Student: The target is a bacterial protein-arginine-phosphatase: MPGSILVVCTGNVCRSPIAEGFLRTVLEERLGDDAPLVASAGTAGWEGAPATPEAVAAAAELGVDIAGHRARALRAEHVLAADLVVTMTREQRDEVAEEVPAARARVFTLKELVRSLEAEPIPPDVSERSPSALARLADERRIRGLGRNPHDEDVVDPIGSPMETYRAVAWELQGWCRRLADLMAPAPARMEPGEG

The starting design is a 77-residue minibinder: SRARERAVLRLFYYFLKQLAEEEGDLEEFKEKLEKFREQFPGLEDVFEEFEEILEEFEEYYEENPERAIEYIERLLQ

Here is the predicted structure of the unmutated complex.
Amino acid sequence: MPGSILVVCTGNVCRSPIAEGFLRTVLEERLGDDAPLVASAGTAGWEGAPATPEAVAAAAELGVDIAGHRARALRAEHVLAADLVVTMTREQRDEVAEEVPAARARVFTLKELVRSLEAEPIPPDVSERSPSALARLADERRIRGLGRNPHDEDVVDPIGSPMETYRAVAWELQGWCRRLADLMAPAPARMEPGEG
Amino acid sequence: SRARERAVLRLFYYFLKQLAEEEGDLEEFKEKLEKFREQFPGLEDVFEEFEEILEEFEEYYEENPERAIEYIERLLQ
């Protein structure tokens, strides 16, 4: 079963559509029909709004097309249906966990998730590397304090900033999303941004 | 939280700026804002703060969209 990943930011018009686009692109390239479903929503999502023009441009410069994105207001049902929830900030993670306590063990910031999974080798018995299996492993490691970096856990909100800020955020998201994809779907050699 | 409230206000300011740049329909925006308000009842403080901003923006916008943009850009700084 391919499973599902839900990416969350505030407005669902910049950070989460960009991250969704990167994850979907890399995972589909590596896993084809076995790729997990990737979707996004916002904790204060403006239903039906397109991604900002700046976000679309920044993603396109890095080879990802999000022009068709339409924002969603995050609902409890989205969280309950997802095997793994990835937020852009600690505040968003905490908001999701407060609203849907049953999902707390599978909600992470992007950086927390990646760091916790990279902190130790992935055990051989996590052979499928599914979103749900990796969520359980990440939660076990988080409880042990692995992967913590309270000074670098959030992805900054570029809304209202110059285009160069959007580019910087898109570059940052590309790097973290590729690291997450490498953990889910290892390749024989690491792929550079823009090669995949 | 206060950080969430600031993020939502910046989102609203951004949308007002886009509306002014596109010379869009402010009444249509107000209708969308009401639907948003219904979806997020826990953001009452944000809506109260934004109401004053929106009223002031509207005065500028009715006279000159460029002045409305300048007003919002100061808030986004």
């Amino acid at each position: 079963m391919p499973g599902s990943i839900l990416v969350v930011c505030t407005g669902n018009v910049c950070r989460s559509p960009i991250a969704e686009g990167f994850l979907r692109t890399v995972l589909e390239e590596r896993l084809g029909d076995d790729a997990p479903l990737v979707a996004s929503a916002g904790t204060a999502g403006w239903e039906g709004a397109p991604a900002t023009p700046e976000a679309v441009a920044a993603a396109a410069e890095l080879g990802v097309d999000i022009a068709g994105h339409r924002a969603r207001a995050l609902r409890a049902e989205h969280v309950l249906a997802a095997d793994l929830v990835v937020t852009m900030t600690r505040e968003q993670r905490d908001e999701v966990a407060e609203e849907v306590p049953a999902a707390r063990a599978r909600v992470f910031t992007l950086k927390e998730l990646v760091r916790s999974l990279e902190a130790e080798p992935i055990p051989p018995d996590v052979s499928e590397r599914s979103p749900s299996a990796l969520a359980r492993l990440a939660d076990e490691r988080r409880i042990r304090g692995l992967g913590r970096n309270p000074h670098d856990e959030d992805v900054v909100d570029p809304i209202g900033s110059p285009m160069e800020t959007y580019r910087a955020v898109a570059w940052e998201l590309q790097g973290w999303c590729r690291r997450l994809a490498d953990l889910m779907a290892p390749a024989p050699a690491r792929m550079e941004p823009g090669e995949g | 939280s206060r950080a969430r409230e600031r993020a939502v206000l910046r989102l609203f300011y951004y949308f007002l700026k886009q509306l002014a740049e596109e010379e869009g329909d402010l009444e249509e925006f107000k209708e969308k804002l009401e639907k948003f308000r219904e979806q997020f009842p826990g953001l009452e403080d944000v809506f109260e703060e934004f109401e004053e901003i929106l009223e002031e923006f509207e005065e500028y916008y009715e006279e000159n969209p460029e002045r409305a943009i300048e007003y919002i850009e100061r808030l986004l700084q």

Where does it sit?

Tutor: Against target loops carrying T43 to W46, A73, I159 and G160, and the helical glutamates E54, E91 and E95. The structures and binding effects here, however plausible, are computed rather than measured.

Student: Each step starts from the incumbent, the best design so far. Binder L33, in helix 2, rests against target W46. What does L33K do to predicted affinity?

Tutor: Lowers it. Lysine only grazes W46, and probably offers the ring a poorer nonpolar surface.

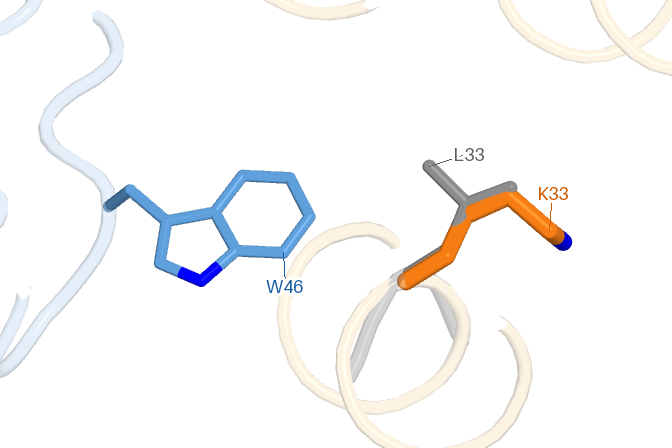
L33K beside target W46, with the old side chain gray, the new one orange and the target blue. Dashes in these pictures mark polar contacts in a single prediction; some don't hold up in repeat predictions, and the text doesn't count them.

Student: Binder Y14, in helix 1, contacts target T52, E54 and I159 and hydrogen-bonds to E54. How does modelled binding shift with Y14R?

Tutor: Sharply downward. No reliable pose emerges; perhaps flexible arginine cannot replace the ring's packing, despite a charge complementary to E54.

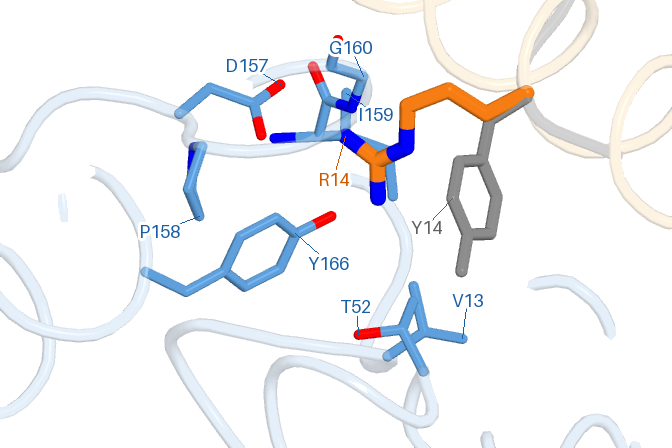
Y14R laid onto the earlier pose, near target T52, D157 and I159.

Student: In helix 1, L11 brushes target G11, V13, A44 and I159, while F15 leans on W46. Would L11K/F15Y compromise the hold?

Tutor: Yes, severely, the prediction says. The binder's placement becomes uncertain. Added polarity may be responsible, but neither mutation is isolated.

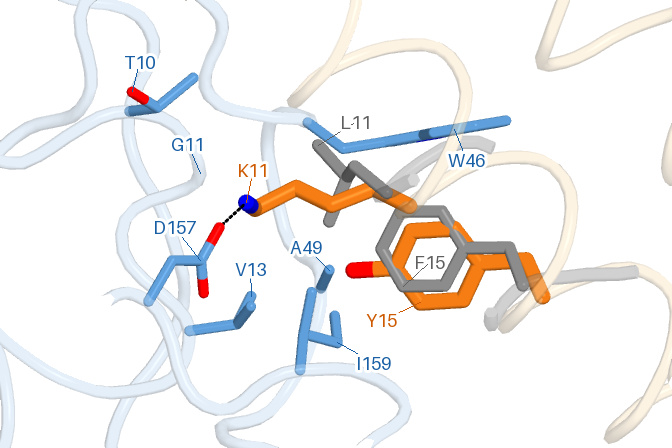
L11K/F15Y near target G11, W46 and I159.

Student: Tell me what F15Q, replacing that ring against target W46, does to affinity.

Tutor: It is predicted to fall. Glutamine keeps no lasting target contact, suggesting that the ring's packing matters.

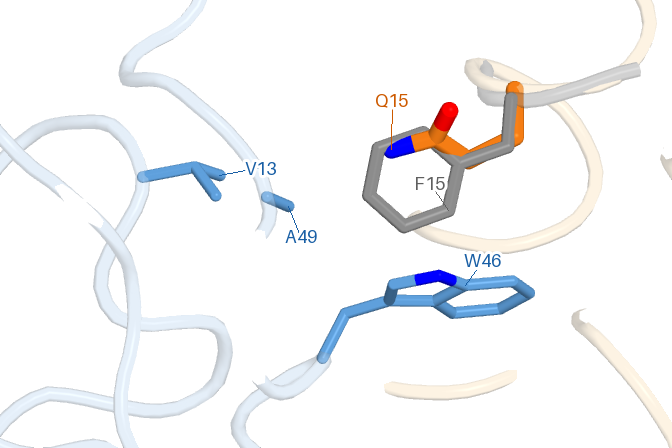
F15Q near target V13, W46 and A49.

Student: Binder A3, in helix 1, just reaches target E91. Does A3E shift binding?

Tutor: Not appreciably in the prediction, so the incumbent stays. The glutamate lies near E91's like charge, apparently tolerated at this marginal contact.

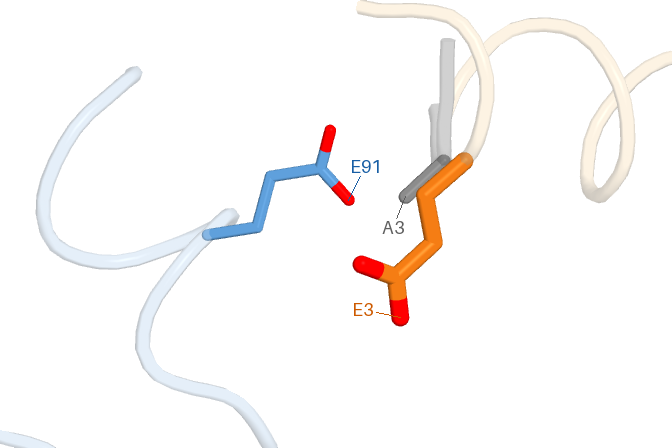
A3E beside target E91.

Student: Would Y14F/K32S compromise the hold? It removes the hydroxyl bonded to target E54 and shortens a helix 2 lysine lying against W46.

Tutor: Yes, a large loss is expected. S32 still meets W46, but F14 now contacts target P50 and P53 instead. The hydroxyl may help position the ring, though either mutation could contribute.

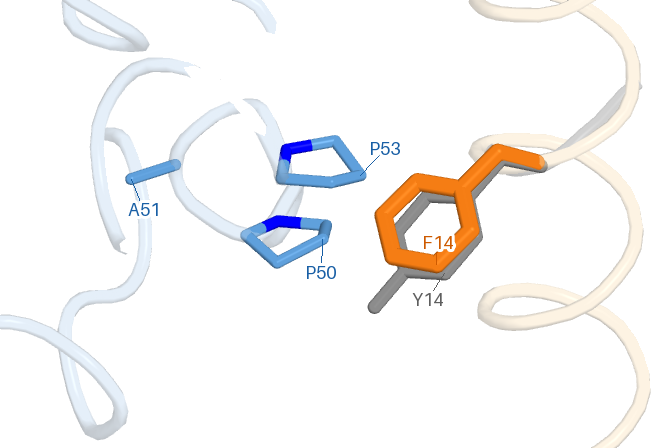
Y14F near target P50 and P53, with the old binder laid onto the new pose.

Student: Binder R4, in helix 1, hydrogen-bonds to target T43's backbone, makes a backbone hydrogen bond with E91 and forms a salt bridge with E95. What does R4D/Y14F do to predicted affinity?

Tutor: Lowers it. D4 loses those bonds and faces E95 with a like charge, probably repelling it. F14 keeps T52 and I159 but loses E54, so both mutations are suspects.

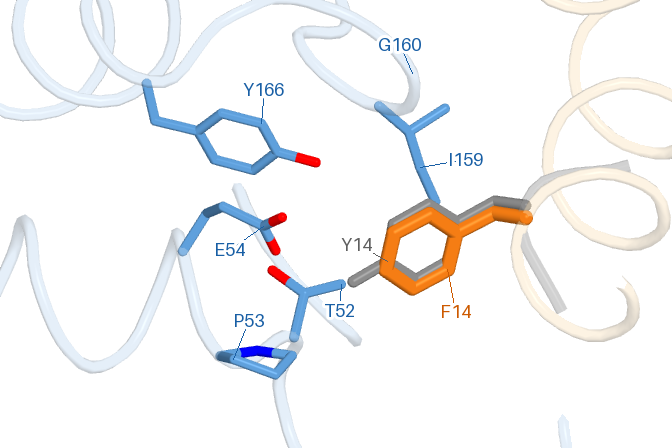
Y14F near target T52, E54 and I159.

Student: Binder F29, in helix 2, also touches target W46. How does computed binding shift with F29R?

Tutor: Far downward. With no dependable pose, I can only infer that charge suits this nonpolar cluster poorly.

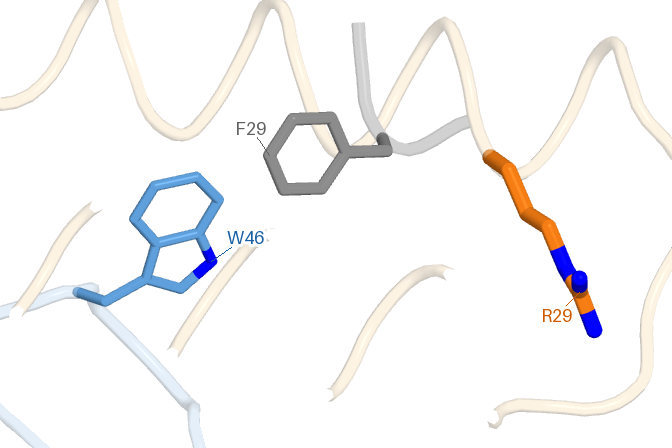
F29R laid onto the earlier pose beside target W46.

Student: Would F15M, keeping a nonpolar side chain where the ring meets target W46, compromise the hold?

Tutor: Yes, the predicted loss is large. The pose is unresolved, but together with F15Q this suggests a need for phenylalanine's flat shape beyond mere greasiness.

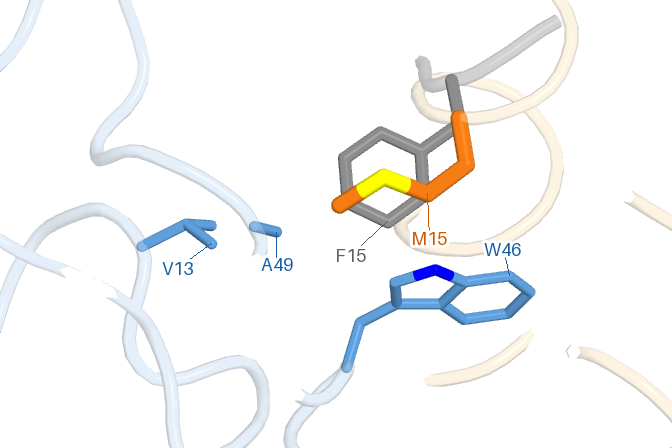
F15M near target V13, W46 and A49.

Student: F36, in helix 2, covers target A44 and W46; L76, in helix 4, meets G160. What does F36N/L76K do to expected affinity?

Tutor: Reduces it. N36 retains only W46, K76 scarcely reaches G160, and Y14 stops packing against E54. Binder R10, L11 and F15 gain packing against I159, G11 and A49 respectively, seemingly too little to offset the lost nonpolar surface.

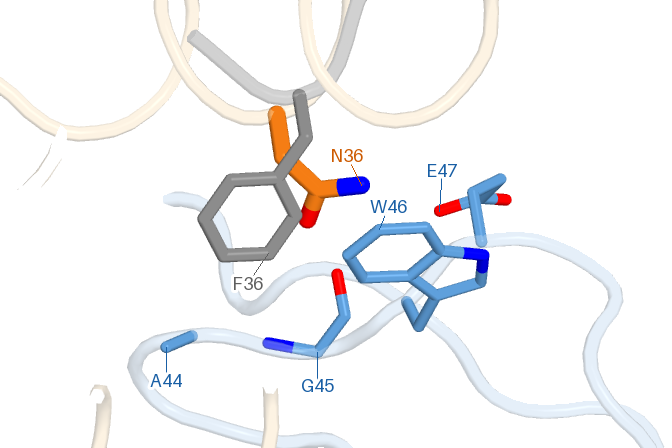
F36N near target A44, G45 and W46.

Student: How does binding shift with R4Q/L11T? It neutralizes the partner of target E95 and shrinks the leucine skimming I159.

Tutor: Steeply downward, by prediction. No trustworthy pose remains to explain it, though losing the salt bridge could contribute.

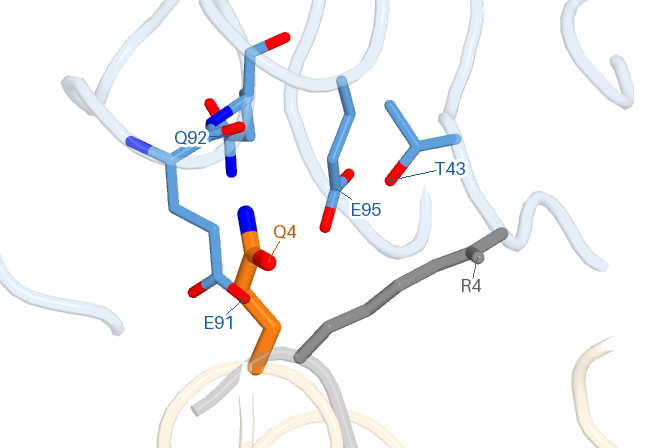
R4Q laid onto the earlier pose, near target T43, E91 and E95.

Student: Binder F40, in a loop, lies against target T43, A44 and A73. Would R4K/F40W, which also swaps E95's partner, compromise the hold?

Tutor: Unlikely; the modelled hold tightens, making this the incumbent. K4 preserves arginine's bonds and adds packing against T43. W40 keeps the old contacts and hydrogen-bonds to target G45's backbone, as an indole NH can and phenylalanine cannot. Binder Q39 also gains contact with A73. Either mutation might supply the benefit.

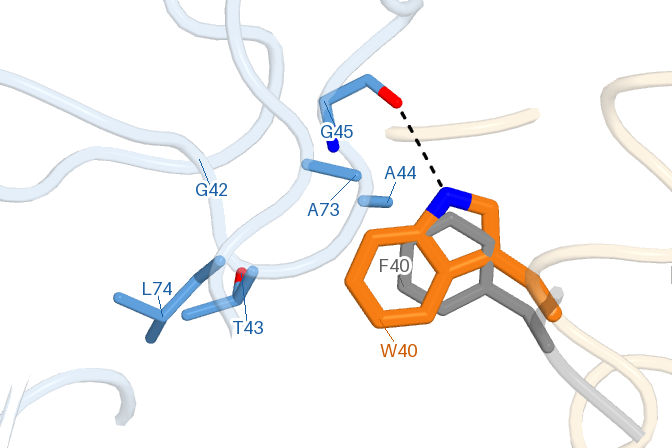
F40W near target T43, A44, G45 and A73.

Student: In this incumbent, L11 rests against target I159. Tell me what L11Q does to predicted affinity.

Tutor: Raises it, and Q11 is carried forward. It also rests against I159, so the contacts don't explain the gain. An uncharged amide with enough reach may suit the nearby loop backbone; lysine and threonine appear only alongside other mutations.

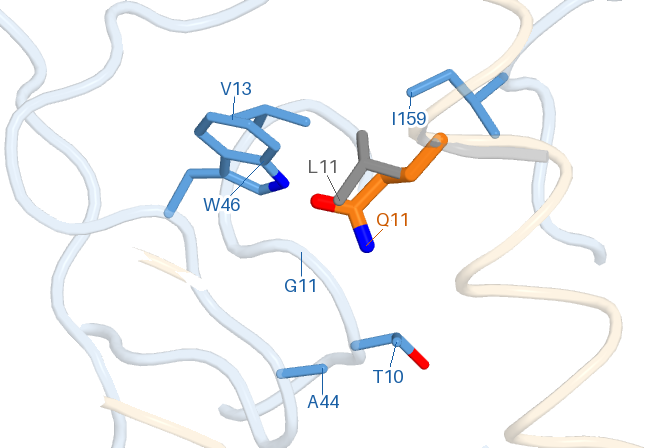
L11Q near target T10, G11 and I159.

Student: Binder E5, in helix 1, has no persistent target contact, while W40 meets T43, A44, G45 and A73. How does computed binding shift with E5D/W40Y?

Tutor: Strongly downward. D5 makes no lasting contact either. Y40 keeps the G45 bond but loses A73, and binder F36 loses its contact with G45. The smaller ring may fill the site less well.

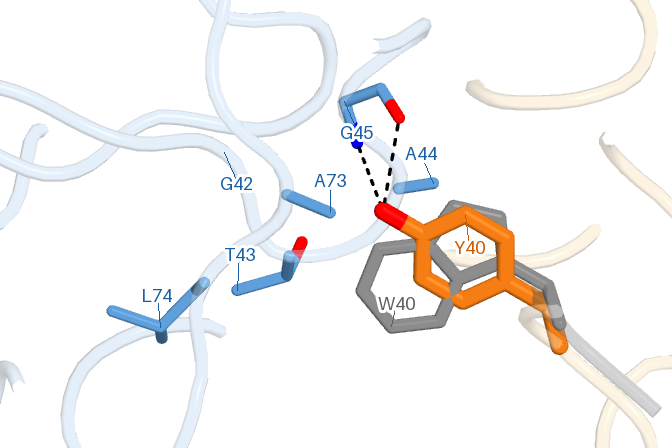
W40Y near target T43, G45 and A73.

Student: Would L26I/W40Y compromise the hold? Binder L26, in helix 2, has no stable target contact.

Tutor: Yes, it is expected to weaken. I26 likewise stays off the target, and Y40 again bonds to G45 but misses A73. The repetition points toward tyrosine without isolating it, since aspartate and isoleucine could each disturb their helices.

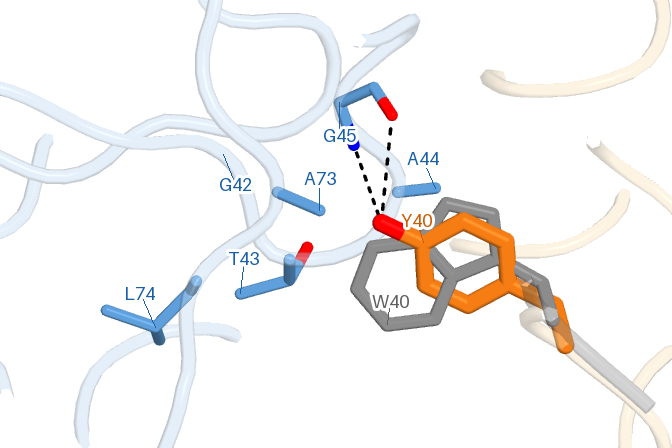
W40Y beside target A44, G45 and A73.

Student: Which design comes out best overall?

Tutor: R4K/L11Q/F40W, predicted to bind far better than the start, with a confidently modelled interface: SRAKERAVLRQFYYFLKQLAEEEGDLEEFKEKLEKFREQWPGLEDVFEEFEEILEEFEEYYEENPERAIEYIERLLQ

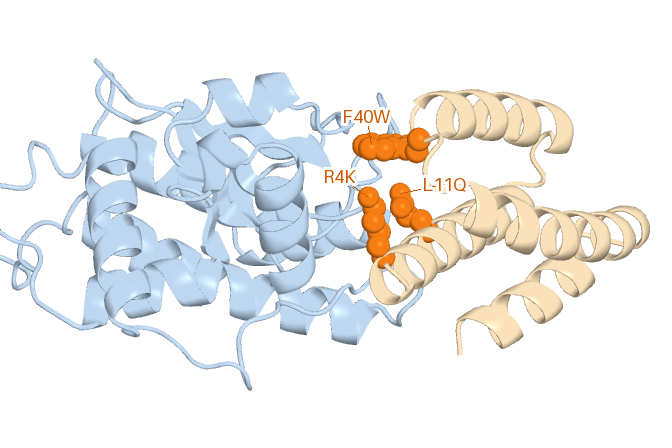
The final complex, with the target pale blue, the binder pale orange and the R4K/L11Q/F40W side chains as orange spheres.

Student: What does this target want from a binder?

Tutor: The predictions favor a largely nonpolar cradle for target W46, built from binder F12, F15, F29, K32, L33 and F36. They favor tyrosine at 14, spanning target T52 and I159 while bonding to E54, and a positive side chain at 4 facing E95. The best model combines lysine there with tryptophan at 40, reaching both G45's backbone and A73, and glutamine at 11 against I159.

They disfavor charge at binder positions 14, 29 and 33, and glutamine or methionine at 15. Less certainly, because the evidence comes from paired mutations, they discourage losing the positive charge at 4, the hydroxyl at 14 or the larger ring at 40.